# Designing a minibinder for a Streptomyces primase/polymerase protein

The target is a DNA primase/polymerase bifunctional N-terminal domain-containing protein from Streptomyces.

Target sequence: MSTADVRQLTAWLAGPMPEAGQVLREWGRDPEATPVIALGARFEAVRIADAVVHAAVSSTAHATLAWFLAEYLQGAVIRDSGAYYALAPTRTARDWQAPASRCLGRGTGLAVPHPSRRQGPGAHWVVAPERVGDVCDPVRVADLARVGQERLLARPAPRRWPVSHAPAVLDGGAAT

Starting binder: MKKKDIFYAIFAPMPGLTKEELKAVKYDLVLFMKKKGYPVSEENYLEEFDEILDEISEKDFKKFIFSALLGV

This is the structural model for those sequences.
């Protein structure tokens, strides 16, 4: 990623002036800083507890989660303090109704790591933005939270996969 | 990350899945691939499964995983 690309990404994440000035100074002074960024101006964020996300993906492996969240949500995702924060378009919060999640909009803030922070400890990008505007599809974020909650509510029952005994049976694919 | 690594990270160490359930998800992948037009067989798929994973396209593999996990 070029210096110009990093500059564009950090400016987008930091938001509008004058608040953005302090954020950019904090990252310039310490690239491990996680300044609190006011949400609602350029993006919002959907918070989902890590247990919900892990249940939906059926994995706790970092590499698998990074792949799945990048491919399915199609936008940037932060992990911090036991939760995932999927960046979302502005005005997502006003109509947010998905269970087991909370959309953070105008009037709230989010600790945002520098785009180069891809691993813990502390706040980091599970899916880093590659360009300005890399926000997730809010419909897919809602589906992830809903499925994750459904699986947590079904516990402690072991997760089952329908077993097919016949080579010509075709309905097993529909059940998945 | 390879499709094989992703497949087994999701399904093989998944708590609660039996050996028979893992066979069933492999069978479901084969059925999905047949519907897409891949030249795969329902008969010897277990012994050739890792090779079958190399045959599926990245696009179709993602569709299978999203459908299998999220129903989409």
């Amino acid at each position: 990623m070029s210096t110009a690309d990093v500059r564009q990404l950090t400016a987008w994440l930091a938001g509008p002036m004058p608040e953005a000035g302090q954020v950019l100074r904090e990252w310039g002074r310490d690239p491990e800083a996680t300044p609190v960024i006011a949400l609602g101006a350029r993006f919002e964020a959907v918070r989902i507890a890590d247990a919900v996300v892990h249940a939906a993906v059926s994995s706790t492996a970092h590499a698998t989660l990074a792949w799945f969240l990048a491919e399915y949500l199609q936008g940037a995702v932060i992990r911090d303090s036991g939760a995932y924060y999927a960046l979302a378009p502005t005005r997502t919060a006003r109509d947010w109704q998905a269970p087991a999640s909370r959309c953070l909009g105008r009037g709230t803030g989010l600790a945002v790591p520098h785009p180069s922070r891809r691993q813990g400890p502390g706040a980091h990008w599970v899916v880093a933005p590659e360009r300005v505007g890399d926000v997730c599809d809010p419909v897919r974020v809602a589906d992830l939270a809903r499925v994750g909650q459904e699986r947590l509510l079904a516990r402690p029952a072991p997760r089952r996969w329908p077993v097919s005994h016949a080579p010509a049976v075709l309905d097993g694919g529909a059940a998945t | 990350m390879k499709k094989k690594d992703i497949f087994y990270a999701i399904f093989a160490p998944m708590p609660g899945l039996t050996k028979e359930e893992l066979k069933a998800v492999k069978y479901d992948l084969v059925l999905f691939m047949k519907k897409k037009g891949y030249p795969v067989s329902e008969e010897n798929y277990l012994e050739e499964f890792d090779e079958i994973l190399d045959e599926i396209s990245e696009k179709d593999f993602k569709k299978f995983i999203f459908s299998a996990l999220l129903g989409v």

All structures and binding effects here are model predictions, and experiments might show something different.

## 1. E21Y

Binder Glu21, in helix 2, forms a salt bridge with target Arg160, packs against Trp161 and hydrogen-bonds to its backbone. Does E21Y bring stronger predicted binding than our reference, the starting design?

Result: No, predicted binding weakens greatly, and the swap is dropped. The model cannot place this binder reliably. A bulky, neutral ring may be a poor match for this positively charged stretch.

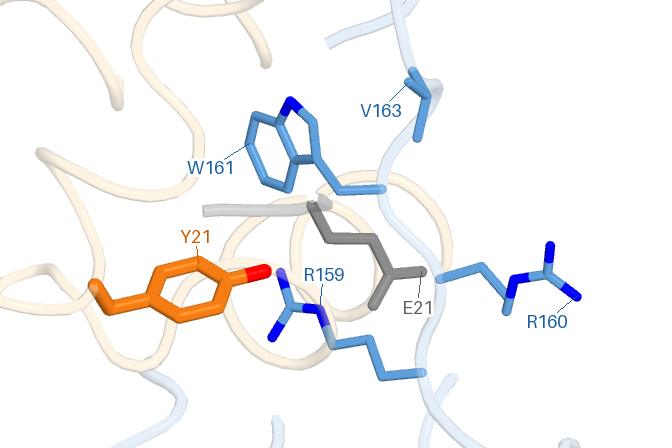
E21Y, laid onto the earlier pose near target Arg160 and Trp161, with the old side chain gray, the new one orange and target residues blue. Here and below, any dashes link polar atoms that lie close in one sampled model; the text counts only contacts that most of the models share.

## 2. K63E and L69I

In binder helix 4, Lys63 has no lasting target contact, while Leu69 rests on target Val57 and Phe68, its backbone hydrogen-bonded to Arg151. Which way does predicted affinity move with K63E and L69I together?

Result: Upward, and both swaps enter the reference. Ile69 keeps leucine's partners, and Glu63 stays clear of the target. The binder shifts: its Glu21 pairs with target Arg159 and its Leu70 reaches Ala56, while its Met1 and Ile10 leave Thr64. Better seating may explain the gain, but this design cannot apportion the credit.

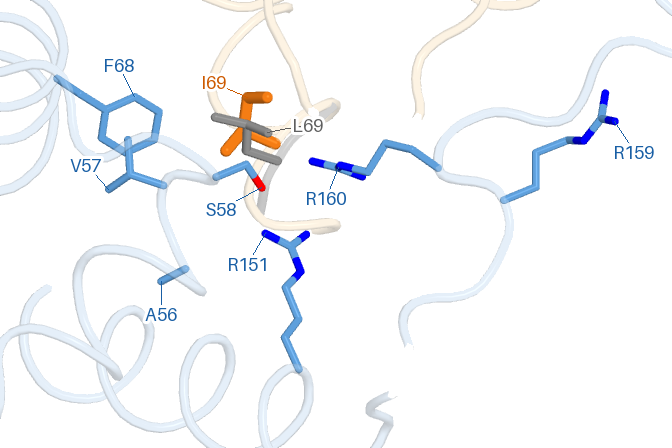
L69I near target Val57, Phe68 and Arg151.

## 3. I65L

Binder Ile65, in helix 4, lies against target Trp67 and Phe68. If I65L were the only difference from the reference, would predicted binding remain the same?

Result: No, it would decrease, so Ile65 stays. Leucine touches Trp67 but misses Phe68, and a new hydrogen bond from binder Asp28 to target His165 does not compensate. Isoleucine branches closer to the backbone, which probably fits this aromatic surface better.

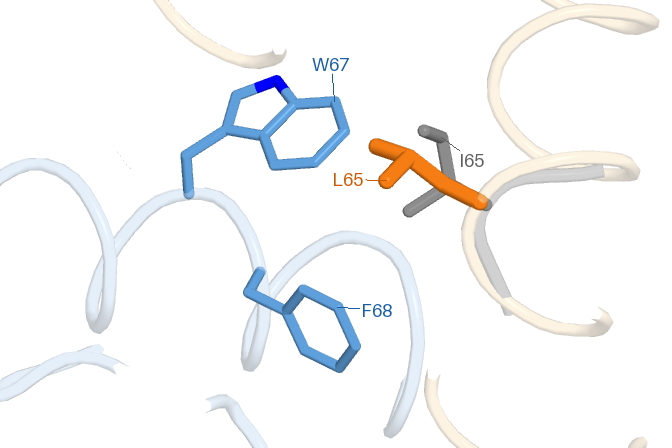
I65L beside target Trp67 and Phe68.

## 4. L46N

Binder Leu46 sits in a loop without a regular target partner. Up, down or flat: how does L46N affect predicted binding?

Result: Flat, and the reference is unchanged. Asparagine finds no partner either. Binder Glu21 loses target Arg159 and Trp161 at no evident cost, suggesting that those contacts are dispensable.

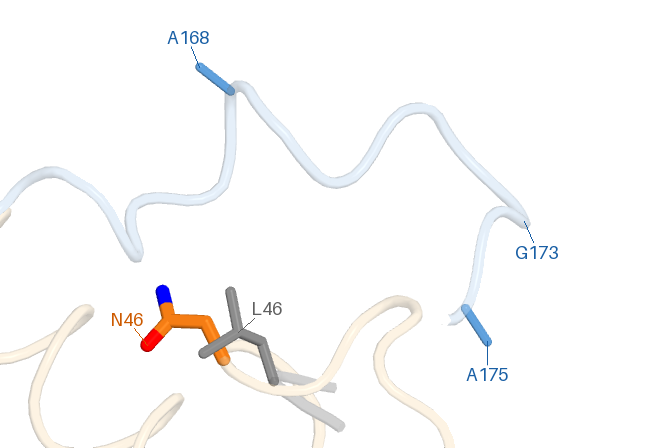
L46N with target Ala168, Gly173 and Ala175.

## 5. M1K

Met1, at the binder's N-terminus, only grazes target Ala63. Relative to the reference, is M1K predicted to bind more tightly or more loosely?

Result: More tightly, and Lys1 is carried forward. It makes no lasting target contact, though binder Leu17 now meets target Trp161. The effect seems indirect, and the contacts offer no clear explanation.

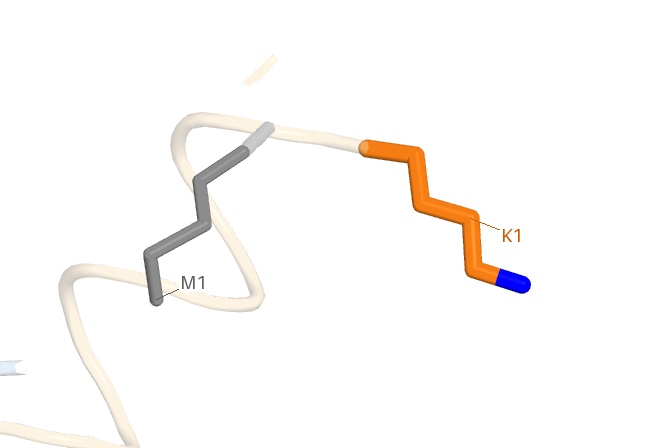
M1K, with the old binder laid onto the new pose and no target residue close enough to draw.

## 6. E43D

Binder Glu43 is a loop residue with no consistent hold on the target. Does E43D strengthen predicted binding?

Result: No, it roughly matches the reference, which keeps Glu43. Aspartate also stays off the target, and shortening an uninvolved side chain while preserving its charge presumably changes little.

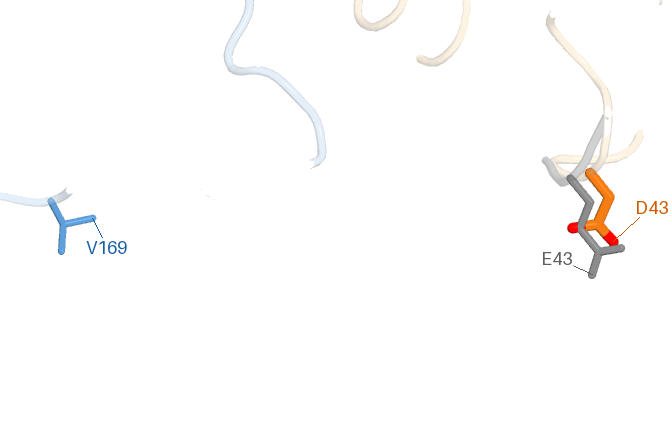
E43D with target Val169.

## 7. Y27R and E43A

Binder Tyr27, in helix 2, leans on target Ala166 and Pro167, while binder Glu43 remains unpartnered. Which way does predicted affinity move with Y27R and E43A?

Result: Downward, and neither swap is kept. Arg27 merely brushes target Ser164, and Ala43 has no partner. The binder repositions, parting its Glu20 from target Val163 and its Glu21 from Trp161. Aromatic rings pack well against proline, so losing tyrosine is a plausible cause, although E43A may contribute.

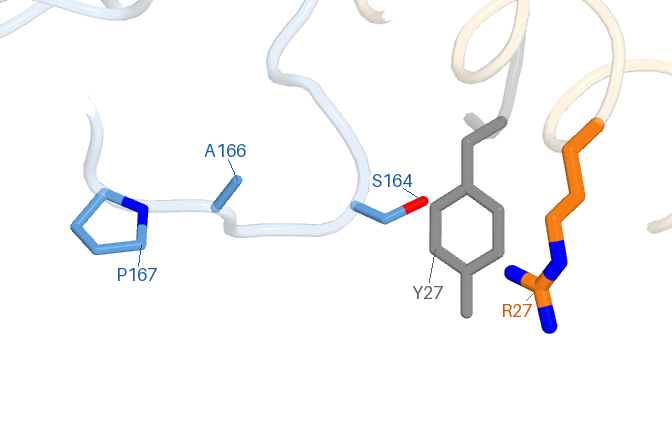
Y27R near target Ser164, Ala166 and Pro167.

## 8. E20M

Binder Glu20, in helix 2, touches target Val163. With E20M as the only difference, would predicted binding stay the same?

Result: No, it would fall, so Glu20 remains. Methionine still touches Val163, but the pose changes and binder Leu17 loses target Trp161. Perhaps negative charge is useful near the target's arginine-rich stretch, though the contacts do not establish this.

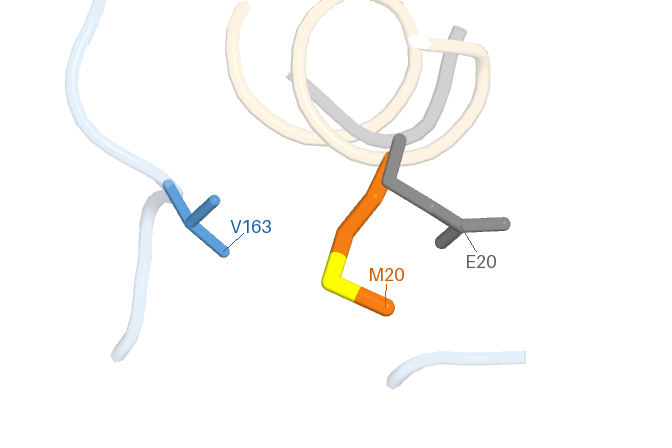
E20M beside target Val163, with the old binder laid onto the new pose.

## 9. F11Y and I69V

Binder Phe11, in helix 1, contacts target Trp161. Binder Ile69 covers target Val57 and Phe68, with its backbone now hydrogen-bonded to Arg151 and Arg160. Up, down or flat: what do F11Y and I69V do to predicted binding?

Result: Down, by a wide margin, and both are discarded. Tyr11 and Val69 retain the packing partners, but the Arg160 bond disappears. As the binder moves, its Glu20 leaves target Val163 and its Tyr27 leaves Ala166. The smaller valine, the added hydroxyl or both could be responsible.

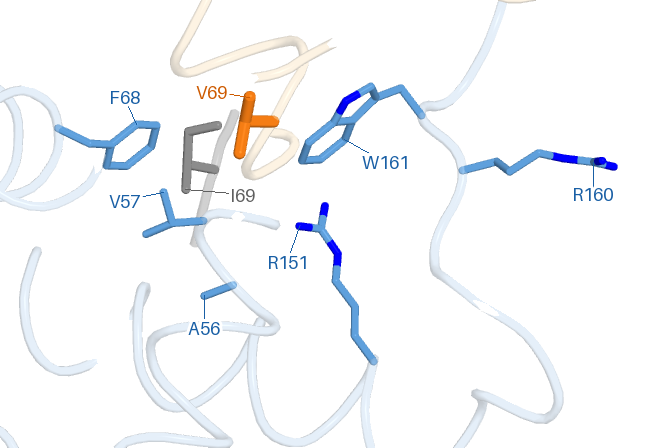
I69V near target Val57, Phe68, Arg151 and Arg160.

## 10. I69L

I69L restores the original leucine where binder Ile69 meets target Val57, Phe68, Arg151 and Arg160. Is this a tighter or a looser binder in the prediction?

Result: Much looser, so Ile69 stays. Leucine keeps the packing partners but loses the Arg160 bond. The binder resettles, bringing its Ala9 and Ile10 against target Thr64 and breaking the salt bridge from its Glu21 to Arg159. Isoleucine's shape apparently seats helix 4 better, which suggests L69I also helped in design 2.

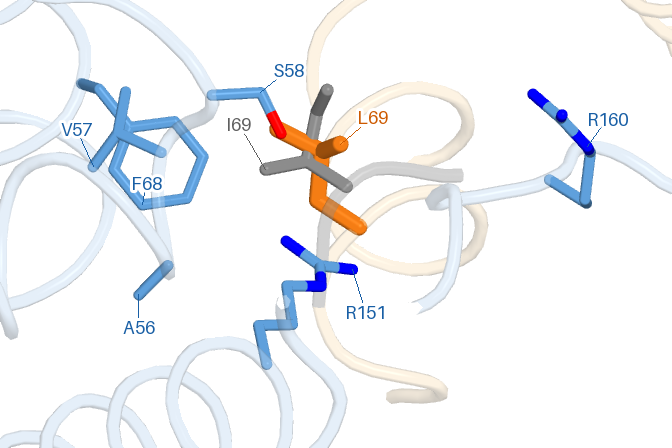
I69L near target Val57, Phe68, Arg151 and Arg160.

## 11. A9M

Binder Ala9, in helix 1, scarcely reaches target Thr64. Does A9M give stronger predicted binding than the reference?

Result: Yes, predicted binding strengthens, and Met9 joins the reference. It spreads across target Ala63, Thr64 and Trp67. A long, flexible, nonpolar side chain probably buries surface that alanine leaves exposed.

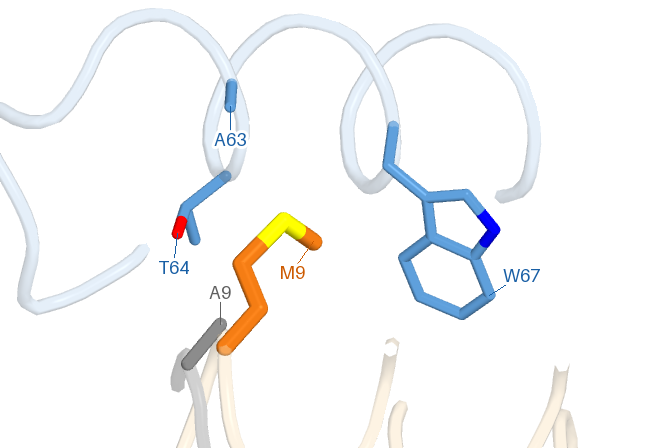
A9M beside target Ala63, Thr64 and Trp67.

## 12. E21D

Binder Glu21 currently forms a salt bridge with target Arg159. Which way does predicted affinity move with E21D?

Result: Upward, and Asp21 is adopted. The pose adjusts, leaving aspartate in only faint contact with Arg159, so direct contacts do not explain the gain. Given the tyrosine in design 1, a compact acid may suit this position even without a firm salt bridge.

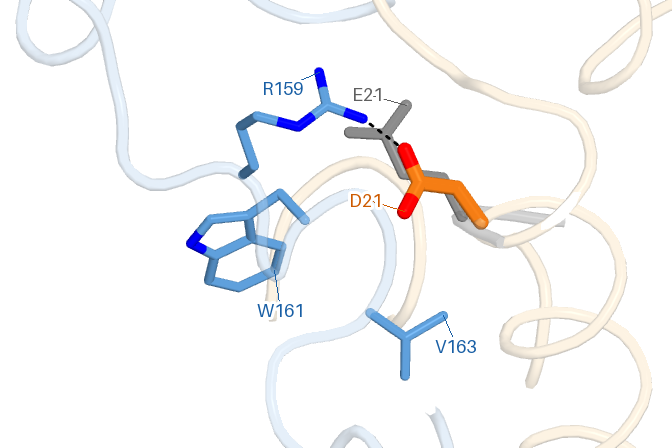
E21D near target Arg159, Trp161 and Val163.

## 13. F66M

Binder Phe66, in helix 4, nestles against target Phe68, Glu71 and Tyr72. If F66M were the only change, would predicted binding hold steady?

Result: No, it would drop sharply, and Phe66 is retained. Methionine keeps those partners and adds target Trp67, while binder Phe61 loses that tryptophan. Reaching further is not enough: a flat, rigid ring probably fits the target's aromatics better.

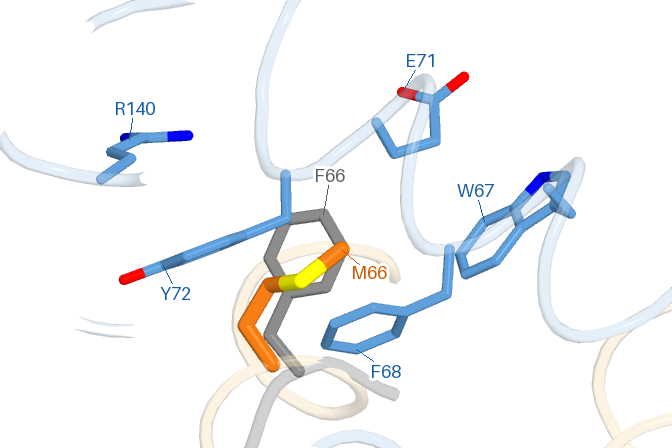
F66M among target Trp67, Phe68, Glu71 and Tyr72.

## 14. V72W

The binder's C-terminal Val72 rests on the target's Tyr72. Up, down or flat: how does V72W affect predicted binding?

Result: Down, so valine stays. Tryptophan finds no stable contact, binder Leu70 loses target Ala56 and Leu144, and binder Phe61 loses Trp67. The large ring may unsettle the end of helix 4.

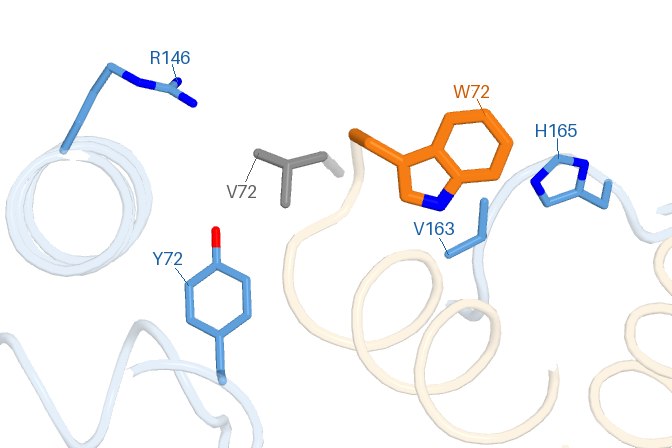
V72W near target Tyr72, Arg146, Val163 and His165.

## 15. M9K

Binder Met9 lies across target Ala63, Thr64 and Trp67. Is M9K expected to bind more tightly or more loosely than the reference?

Result: Far more loosely, and Met9 remains. The packing gives way to a backbone hydrogen bond with Thr64, and binder Phe61 comes off target Trp67. Lysine has comparable reach, so this patch seems to need nonpolar character as well as length.

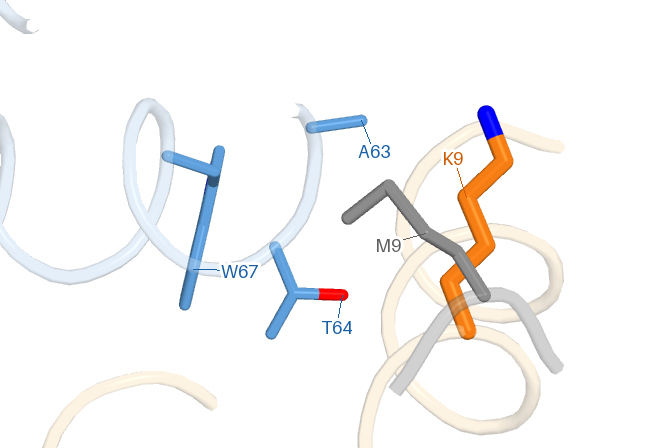
M9K beside target Ala63, Thr64 and Trp67.

## 16. L70F

Binder Leu70, in helix 4, is surrounded by target Ala56, Phe68, Tyr72, Leu144 and Val147. Does L70F bring stronger predicted binding?

Result: No, predicted binding weakens severely, and Leu70 is kept. No dependable bound arrangement emerges, so the new contacts are unknown. This hydrophobic pocket is probably too tight for a phenyl ring.

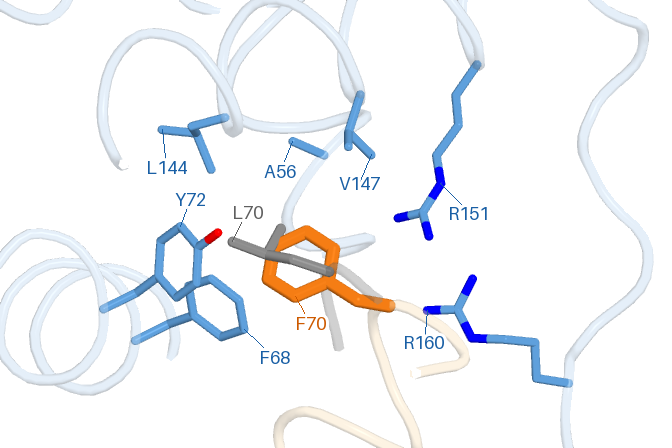
L70F with target Ala56, Phe68, Tyr72, Leu144 and Val147.

## 17. A68K

Binder Ala68, in helix 4, makes glancing contact with target Trp161. Which way does predicted affinity move with A68K?

Result: Downward, so alanine stays. Lysine packs against target Trp161 and Pro162 and hydrogen-bonds to the proline's backbone. However, the binder shifts, and its Phe61 and Lys62 both lose target Trp67. The new contacts seem to come at the expense of more valuable ones.

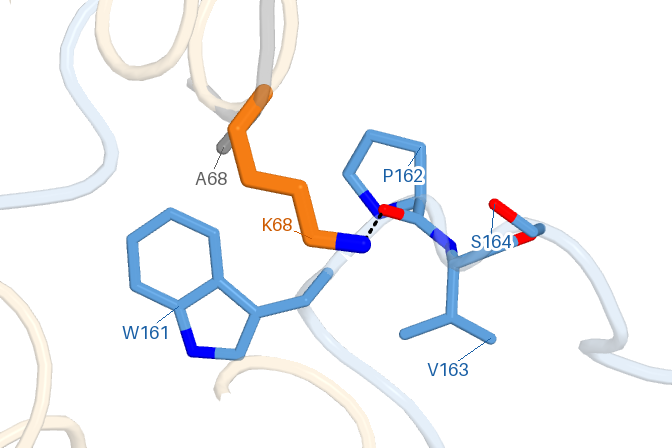
A68K near target Trp161 and Pro162.

## What this target wants

The best binder is design 12, which carries M1K, A9M, E21D, K63E and L69I. Its interface is modelled with confidence, and it is predicted to bind far better than the start.

Final sequence: KKKKDIFYMIFAPMPGLTKEDLKAVKYDLVLFMKKKGYPVSEENYLEEFDEILDEISEKDFKEFIFSAILGV

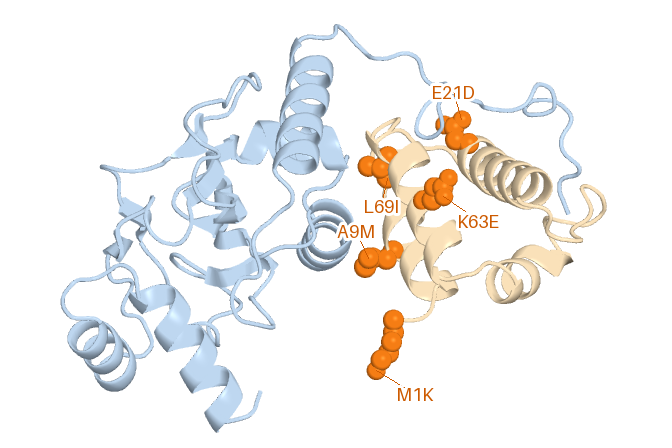
The final complex, with the target pale blue, the binder pale orange and side chains that differ from the start as orange spheres.

The predictions favor a closely fitted, nonpolar face on binder helix 4. Ile65 and Ile69 flank target Phe68, Phe66 meets target Phe68 and Tyr72, and Leu70 fills the pocket by target Leu144 and Val147. Around target Trp67, they favor a long nonpolar residue at binder position 9, alongside binder Ile6, Ile10, Phe61 and Lys62, which also pairs with target Glu71.

At the binder's edges, the predictions favor lysine at 1, glutamate at 20, a short acid at 21, modest side chains at 68 and 72, and, less certainly, tyrosine at 27. They argue against charge at 9, large rings at 21, 70 or 72, methionine at 66, and leucine at 65 or 69. Above all, avoid assuming that a similar hydrophobic residue will fit equally well, or that an added contact is worth disturbing helix 4.